The target was a bacterial carrier domain-containing protein.

Target sequence: MRKLTIEHLNQIIHECMGEPNIVTEDGLDNTFPELGCDSLAILQVEARLTQDFGVPIQELMFQKMTPRLALAYVNDNAANNDYIHMGV

Starting nanobody, numbered sequentially along the chain: QVQLVESGGGLVQAGDSLRVSCAGSGFTFRFYAMGWFRQAPGKEREFVASIIARSYINYADSVRGRFTISRDNAESMMYLQMNSLKPEDTAVYYCAAGVILGVDYPDPDNYEYWGQGTQVTVSS

In silico complex, binder last:
């Protein structure tokens, strides 16, 4: 399982709502709604991150999440999931 | 049933170190934001530190540089290492858990579960 990056987040957002490069280095501490993600996009990004990285991110909590927090949370849990999946 | 149990409190002298611990059970520990709060006699409960992920940590200004929060997700434990303790650090220390808080981490209303507290007393 690979690490979530700003480019990966932007790809997912682009696929969900057609807007490229929503997440920038300057915007890492803005919530996803503040960056322009609507309710449908937030739900789709949450579902994609849950599926691809195996972490439980609920829609309501993702609406309060920032890219900086998402990157930290997903990547911390994804590393653990890789080792657990491999047979422990 | 979610339970949070603090331990490691005690009486120490100013300048000493002390480590308090929080054991979590009844939930998947690694998915929860964890925090420490404290309450001194006659004062409101105040934020001390939070750890949402091992790389996403926040401290109150009054403890930054002296206290270190950490977590061990495999053992469902959170820790607070308190160095250079001052009489002003005297309080009951509470462990708290909430499901992902975004930018609202210092607000105690965003934590759903709380422990019973452990007393830390720092004498001069």
């Amino acid at each position: 399982m690979r690490k979530l990056t700003i480019e990966h987040l932007n790809q997912i957002i682009h696929e969900c709502m057609g807007e490229p490069n929503i997440v920038t280095e300057d915007g890492l501490d803005n919530t996803f709604p503040e960056l322009g993600c609507d309710s449908l996009a937030i739900l789709q990004v949450e579902a994609r991150l849950t599926q691809d990285f195996g972490v439980p991110i609920q829609e309501l909590m993702f609406q309060k999440m920032t890219p900086r927090l998402a990157l930290a949370y997903v990547n911390d849990n994804a590393a653990n999931n890789d080792y657990i999946h491999m047979g422990v | 049933q979610v339970q949070l149990v603090e331990s490691g409190g005690g009486l120490v002298q100013a300048g000493d170190s002390l480590r308090v611990s929080c054991a979590g059970s009844g939930f998947t520990f690694r998915f929860y934001a964890m925090g420490w709060f404290r309450q001194a006699p006659g004062k409101e409960r105040e934020f001390v530190a939070s750890i949402i992920a091992r790389s996403y940590i926040n401290y109150a200004d009054s403890v930054r540089g002296r206290f270190t929060i950490s977590r061990d997700n495999a053992e469902s434990m959170m820790y607070l290492q308190m160095n250079s303790l001052k009489p002003e650090d005297t309080a009951v220390y509470y462990c708290a858990a909430g499901v992902i808080l975004g930018v609202d981490y210092p607000d105690p209303d965003n934590y759903e579960y709380w422990g019973q507290g452990t007393q830390v007393t720092v004498s001069s």

All structures here, and every gain, loss or tie in binding, came from computation rather than measurement.

## Design 1

We began with I52L/Y56F/D104N. In the nanobody's CDR2, Ile52 rested on the target's Leu69, and Tyr56 lay against Arg68, Leu69 and Ala72 of the same helix. Asp104, in CDR3, only grazed the target's Lys64.

This design was expected to be a weaker binder, and we kept the starting sequence as the working design. No reliable pose emerged, so we could not tell whether the altered branching, the missing hydroxyl or the lost charge mattered.

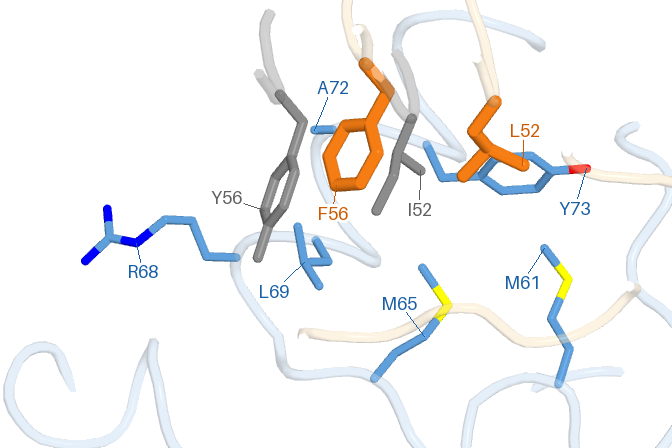
Y56F and I52L near target Arg68, Leu69 and Ala72, with old side chains in gray, new ones in orange and target residues in blue. The close-ups each come from a single predicted structure, whose polar contacts are dashed; the text goes by what most predictions agree on, which may be fewer bonds.

## Design 2

R30G removed a CDR1 side chain, at a position that hydrogen-bonded to the target's Asn77.

Predicted binding was about the same, and the working design stayed. Gly30 reached Asn77 with a backbone hydrogen bond, which suggested that the long, charged side chain was dispensable.

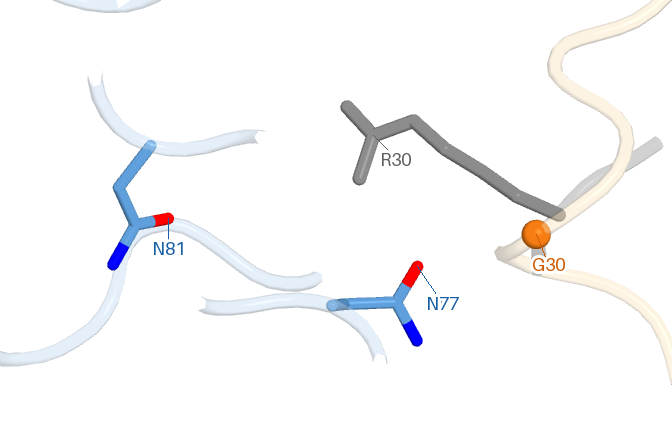
R30G beside target Asn77 and Asn81.

## Design 3

V99E/L101P changed two CDR3 residues, neither of which had a steady contact with the target.

The result was expected to be a much stronger binder and became the working design. Glu99 merely brushed the target's Gln58, and Pro101 its Lys64, but their neighbors engaged. Val103 packed on target Thr31 and formed a backbone-to-backbone hydrogen bond with Lys64, while Asp104 packed on that lysine too. In CDR2, Ala53 and Tyr56 lost touch with target Ala72. Proline restricts the backbone and may have favored a useful loop shape, though neither substitution was tested alone.

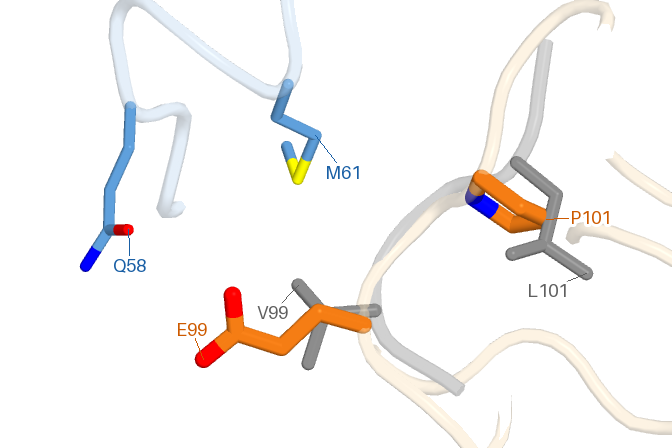
L101P and V99E with target Gln58 and Met61.

## Design 4

Next came R54S/S55F/P101A. The nanobody's Arg54 packed on target Asp76 and made a backbone hydrogen bond to it. Ser55 had only a glancing contact with target Ala72, as did Pro101 with Lys64.

A much weaker binder was expected, and we discarded it. With no trustworthy pose, the cause stayed open: losing a positive charge beside Asp76, adding a bulky ring and loosening CDR3 were all plausible.

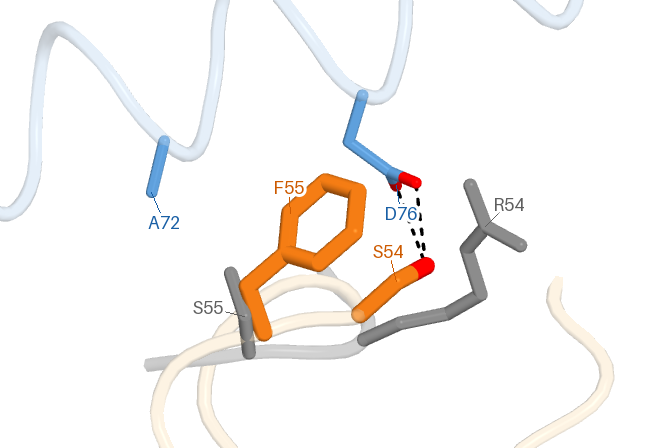
R54S and S55F near target Ala72 and Asp76.

## Design 5

In T28P/F31Y/S55T, the first two substitutions fell in CDR1, where Thr28 had no lasting target contact and Phe31 packed on target Pro56 and Asn77. Ser55, in CDR2, skimmed target Ala72.

We carried all three forward, because this design was expected to be a stronger binder. Each new residue behaved like its predecessor, with Tyr31 still on Pro56 and Asn77, so the contacts did not explain the gain.

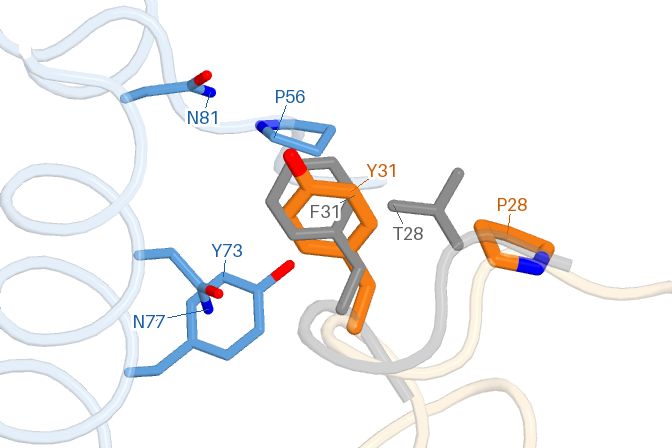
F31Y and T28P with target Pro56, Tyr73 and Asn77.

## Design 6

Y31K/P101T/V103I touched both CDR1 and CDR3. Tyr31 lay on target Pro56 and Asn77, and Pro101 by now nestled against target Met61, Met65 and Tyr73. Val103 packed on target Thr31 and Lys64 and held the backbone hydrogen bond to the latter.

This combination was expected to be a far weaker binder and was dropped. It could not be placed on the target with confidence. Replacing two rings with charged or polar side chains may have cost packing, but the extra bulk at 103 could also have contributed.

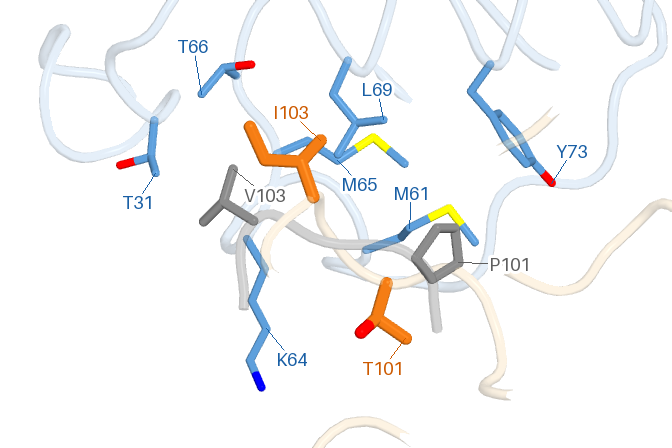
V103I and P101T, overlaid on the earlier design's pose, with target Thr31, Met61, Lys64, Met65 and Tyr73.

## Design 7

G102S added a small side chain in CDR3, where glycine had only lightly touched target Lys64 and Leu69.

The serine version was expected to be a stronger binder, and it took over as the working design. Ser102 packed on Lys64, the neighboring Val103 gained target Met65, and Tyr31 gained target Tyr73. Serine probably filled a little space and steadied the loop, since it allows fewer backbone conformations than glycine.

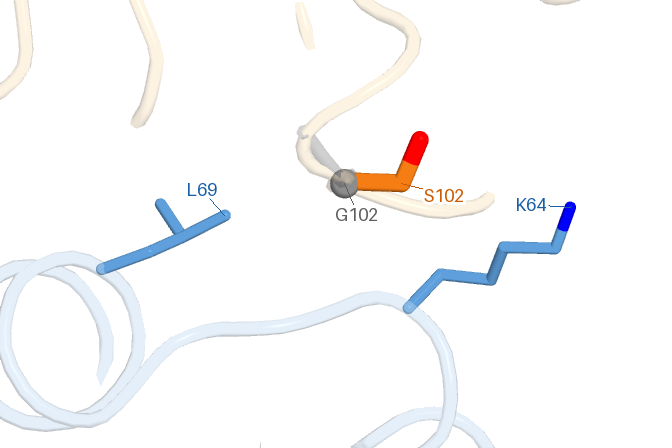
G102S beside target Lys64 and Leu69.

## Design 8

Y56D put a short acid in place of the CDR2 tyrosine that packed on target Arg68 and Leu69.

The expectation was a much weaker binder, so the tyrosine stayed. Asp56 kept Leu69 but lost Arg68, and a hydrogen bond from the nanobody's Arg30 to target Asn77 did not compensate. An acid near an arginine might look attractive, yet no salt bridge appeared. The ring's broad surface probably mattered more.

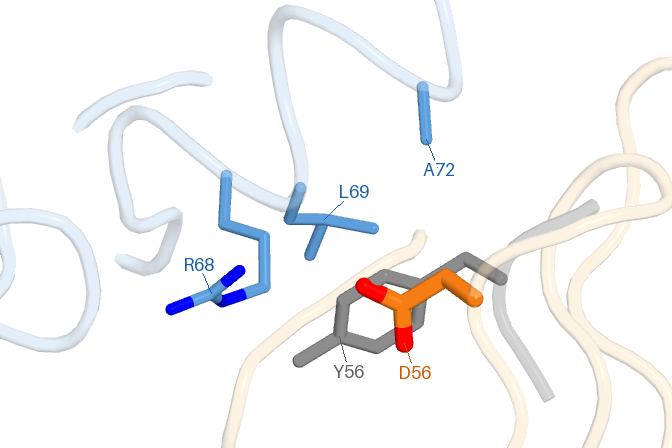
Y56D with target Arg68, Leu69 and Ala72.

## Design 9

Y56E tried an acid one carbon longer in place of the same tyrosine, again facing target Arg68 and Leu69.

It too was expected to be a much weaker binder and was set aside. Glu56 touched Leu69 and Ala72 but missed Arg68. Elsewhere, Arg30 bonded to target Asn77, and Glu99 replaced Ile100 in packing on target Gln58. Extra reach did not help, perhaps because either acid placed an unpaired charge beside the nonpolar Leu69.

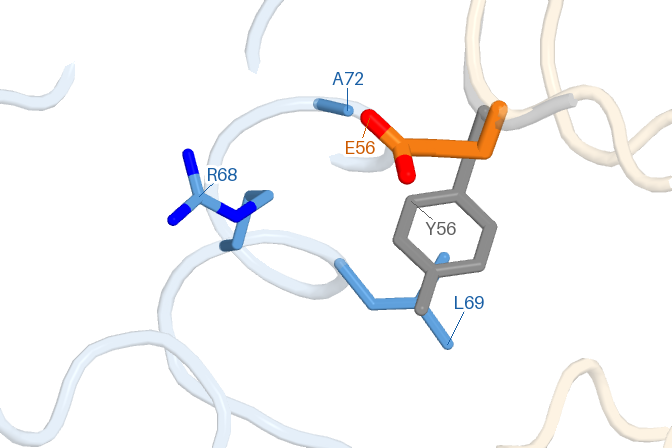
Y56E with target Arg68, Leu69 and Ala72.

## Design 10

A53K/R54K/D104S involved two charge pairs. Ala53 and Arg54 both packed on target Asp76, with Arg54 adding a salt bridge and a backbone hydrogen bond. Asp104 formed a salt bridge with target Lys64.

We rejected this design, which was expected to be a far weaker binder and had no dependable pose. Serine could not supply the charge for Lys64, and two lysines may have fitted poorly around Asp76, but these effects could not be separated.

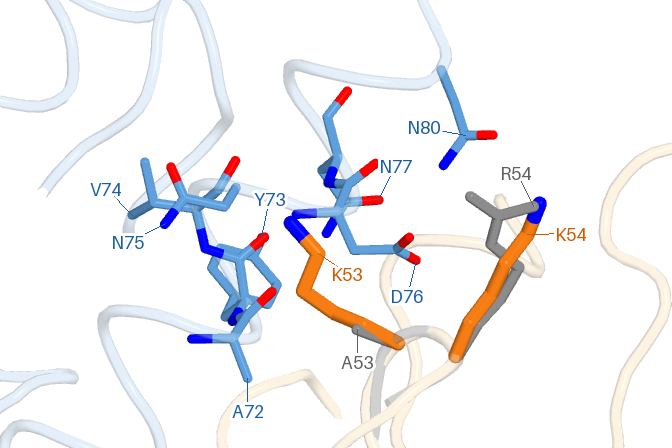
A53K and R54K, overlaid on the earlier design's pose, around target Ala72, Asp76 and Asn77.

## Design 11

P101T/S102P shifted the proline one step along CDR3. Pro101 had packed on target Met61, Met65 and Tyr73, and Ser102 on target Lys64.

The shift was expected to give a much weaker binder and was not kept. Thr101 only grazed Met61, and Pro102 had no steady contact. Val103 lost both its packing and its backbone bond with Lys64, while Ile100 moved from target Gln58 to Tyr73. The loop seemed to have rearranged, suggesting that proline's exact position mattered.

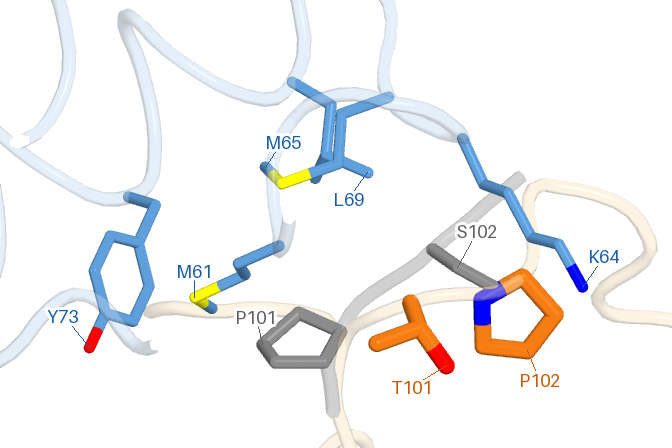
P101T and S102P with target Met61, Lys64, Met65 and Tyr73.

## Design 12

P101Y changed only the proline, offering a larger ring to the patch it occupied on target Met61, Met65 and Tyr73.

A far weaker binder was expected, and Pro101 remained. Tyr101 left the patch and just brushed target Gln58 and Lys64. Ile100 abandoned Gln58 to take over all three patch residues, and Val103 again lost its packing and backbone bond with Lys64. Covering the patch was apparently not enough: proline probably also positioned the rest of the loop.

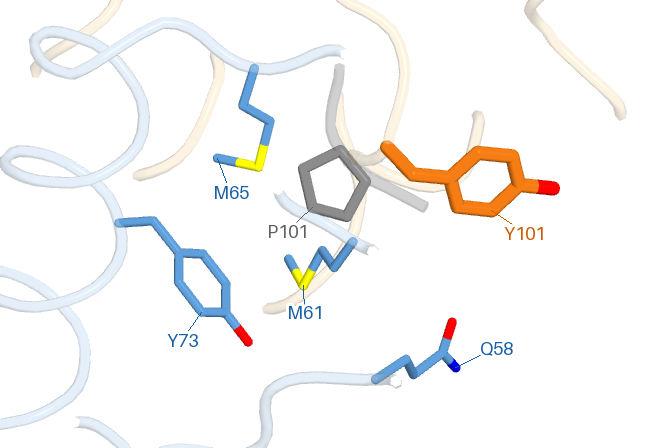
P101Y with target Gln58, Met61, Met65 and Tyr73.

## Design 13

Y56W/S102W introduced two tryptophans, one where Tyr56 met target Arg68 and Leu69, the other where Ser102 met target Lys64.

This pair was expected to make a much weaker binder, leaving the working design unchanged. No convincing pose was found. Crowding was a reasonable guess, especially in place of a small serine, though neither tryptophan was tried alone.

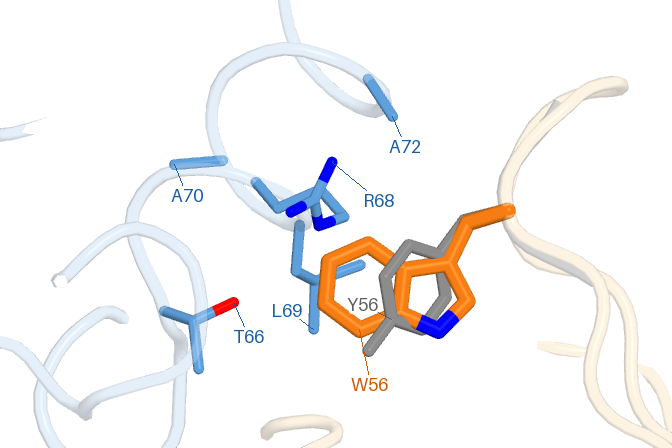
Y56W, overlaid on the earlier design's pose, near target Arg68, Leu69 and Ala72.

## Design 14

I100F/V103T altered two nonpolar CDR3 residues. Ile100 packed on target Gln58, while Val103 packed on target Lys64 and Met65 and shared the backbone bond with Lys64.

The design was expected to be a weaker binder, and we passed over it. Phe100 kept Gln58 and added target Met61. Thr103 retained the backbone bond and made another hydrogen bond to the backbone of Lys64, but lost valine's packing, and Tyr31 lost target Tyr73. The added contacts may not have repaid the lost nonpolar ones, although either substitution could have been responsible.

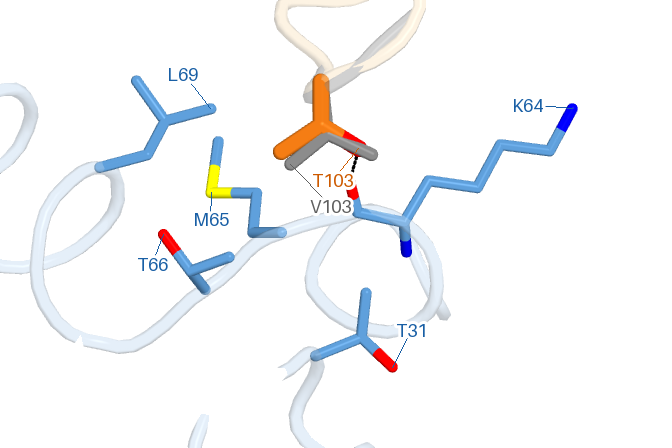
V103T with target Thr31, Lys64 and Met65.

## Design 15

Y31L exchanged the CDR1 tyrosine, which spanned target Pro56, Tyr73 and Asn77, for an aliphatic side chain.

With leucine, a weaker binder was expected, so we retained Tyr31. Leu31 held Pro56 and Asn77 but not Tyr73. Arg30 picked up a hydrogen bond to Asn77, and Ile100 traded target Gln58 for Met61. The longer, flatter tyrosine probably bridged this surface better.

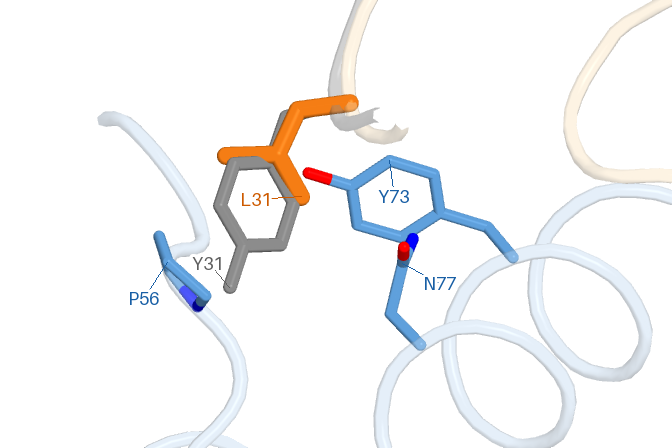
Y31L with target Pro56, Tyr73 and Asn77.

## Design 16

Y31D/R54N replaced the tyrosine on target Pro56, Tyr73 and Asn77, along with the arginine that packed, hydrogen-bonded and formed a salt bridge with target Asp76.

The outcome was an expected much weaker binder, which we did not adopt. Its pose was too uncertain to read. Removing both an aromatic surface and a charge pair plausibly hurt, in unknown proportions.

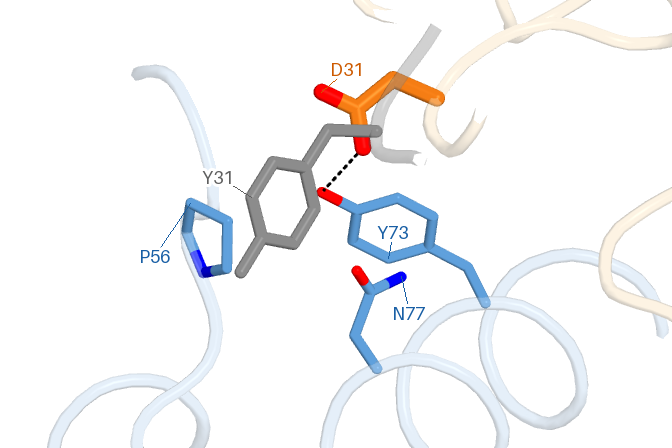
Y31D with target Pro56, Tyr73 and Asn77.

## Design 17

I52F/R54E/Y56M changed three CDR2 residues. Ile52 sat on target Leu69, Arg54 paired with Asp76, and Tyr56 covered Arg68 and Leu69.

This design was expected to be a far weaker binder, and the working design stood. Again there was no credible pose. Glu54 might have been repelled by Asp76, but the reshaped packing around Leu69 was another possible cause.

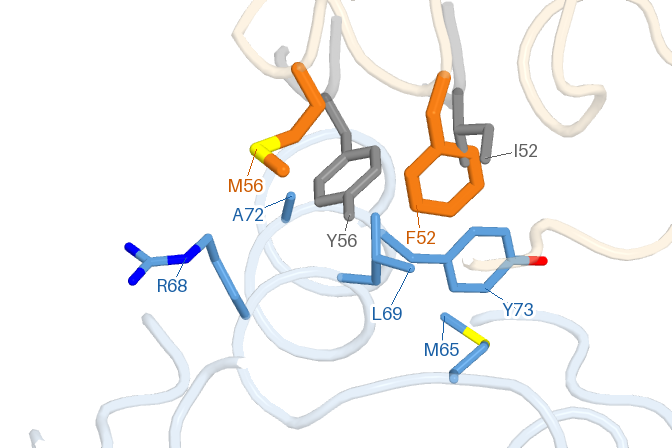
Y56M and I52F with target Arg68, Leu69 and Ala72.

## What the target wanted

The best overall was design 7, carrying T28P/F31Y/S55T/V99E/L101P/G102S. It had a confidently modelled interface and was expected to be a much stronger binder than the starting nanobody.

Final sequence: QVQLVESGGGLVQAGDSLRVSCAGSGFPFRYYAMGWFRQAPGKEREFVASIIARTYINYADSVRGRFTISRDNAESMMYLQMNSLKPEDTAVYYCAAGEIPSVDYPDPDNYEYWGQGTQVTVSS

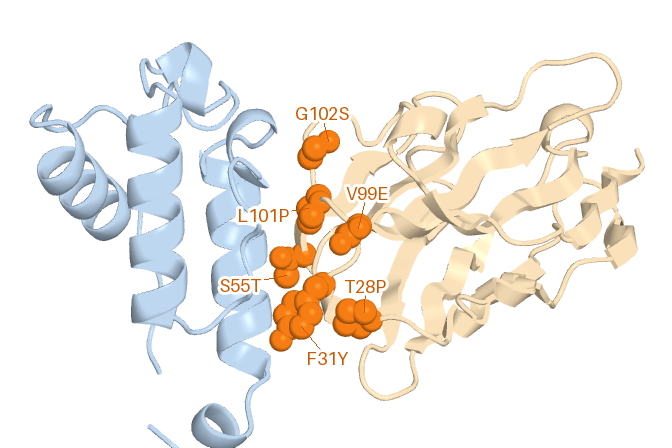
The final complex, with the target in pale blue, the nanobody in pale orange and side chains that differ from the start as orange spheres.

In CDR3, the predictions favored a compact proline at 101 against target Met61, Met65 and Tyr73, and a small serine at 102 against Lys64. That target lysine also received packing and a backbone hydrogen bond from the nonpolar Val103, and a salt bridge from Asp104. Glu99 hydrogen-bonded to target Gln58, and Ile100 packed on it.

Elsewhere, they favored tyrosine at 31, across target Pro56, Tyr73 and Asn77, and at 56, on target Arg68 and Leu69. Ile52 also covered Leu69, while the small Ala53 and positive Arg54 met target Asp76. Every design that altered Arg54 or Asp104 was predicted to bind more weakly, though always with other substitutions present. Arg30, finally resting on target Asn80, had seemed dispensable when tested early on.

The clearest things to avoid, by these predictions, were acids at 56, tyrosine at 101 and, less severely, leucine at 31, along with changes that pulled CDR3 away from the target's Lys64.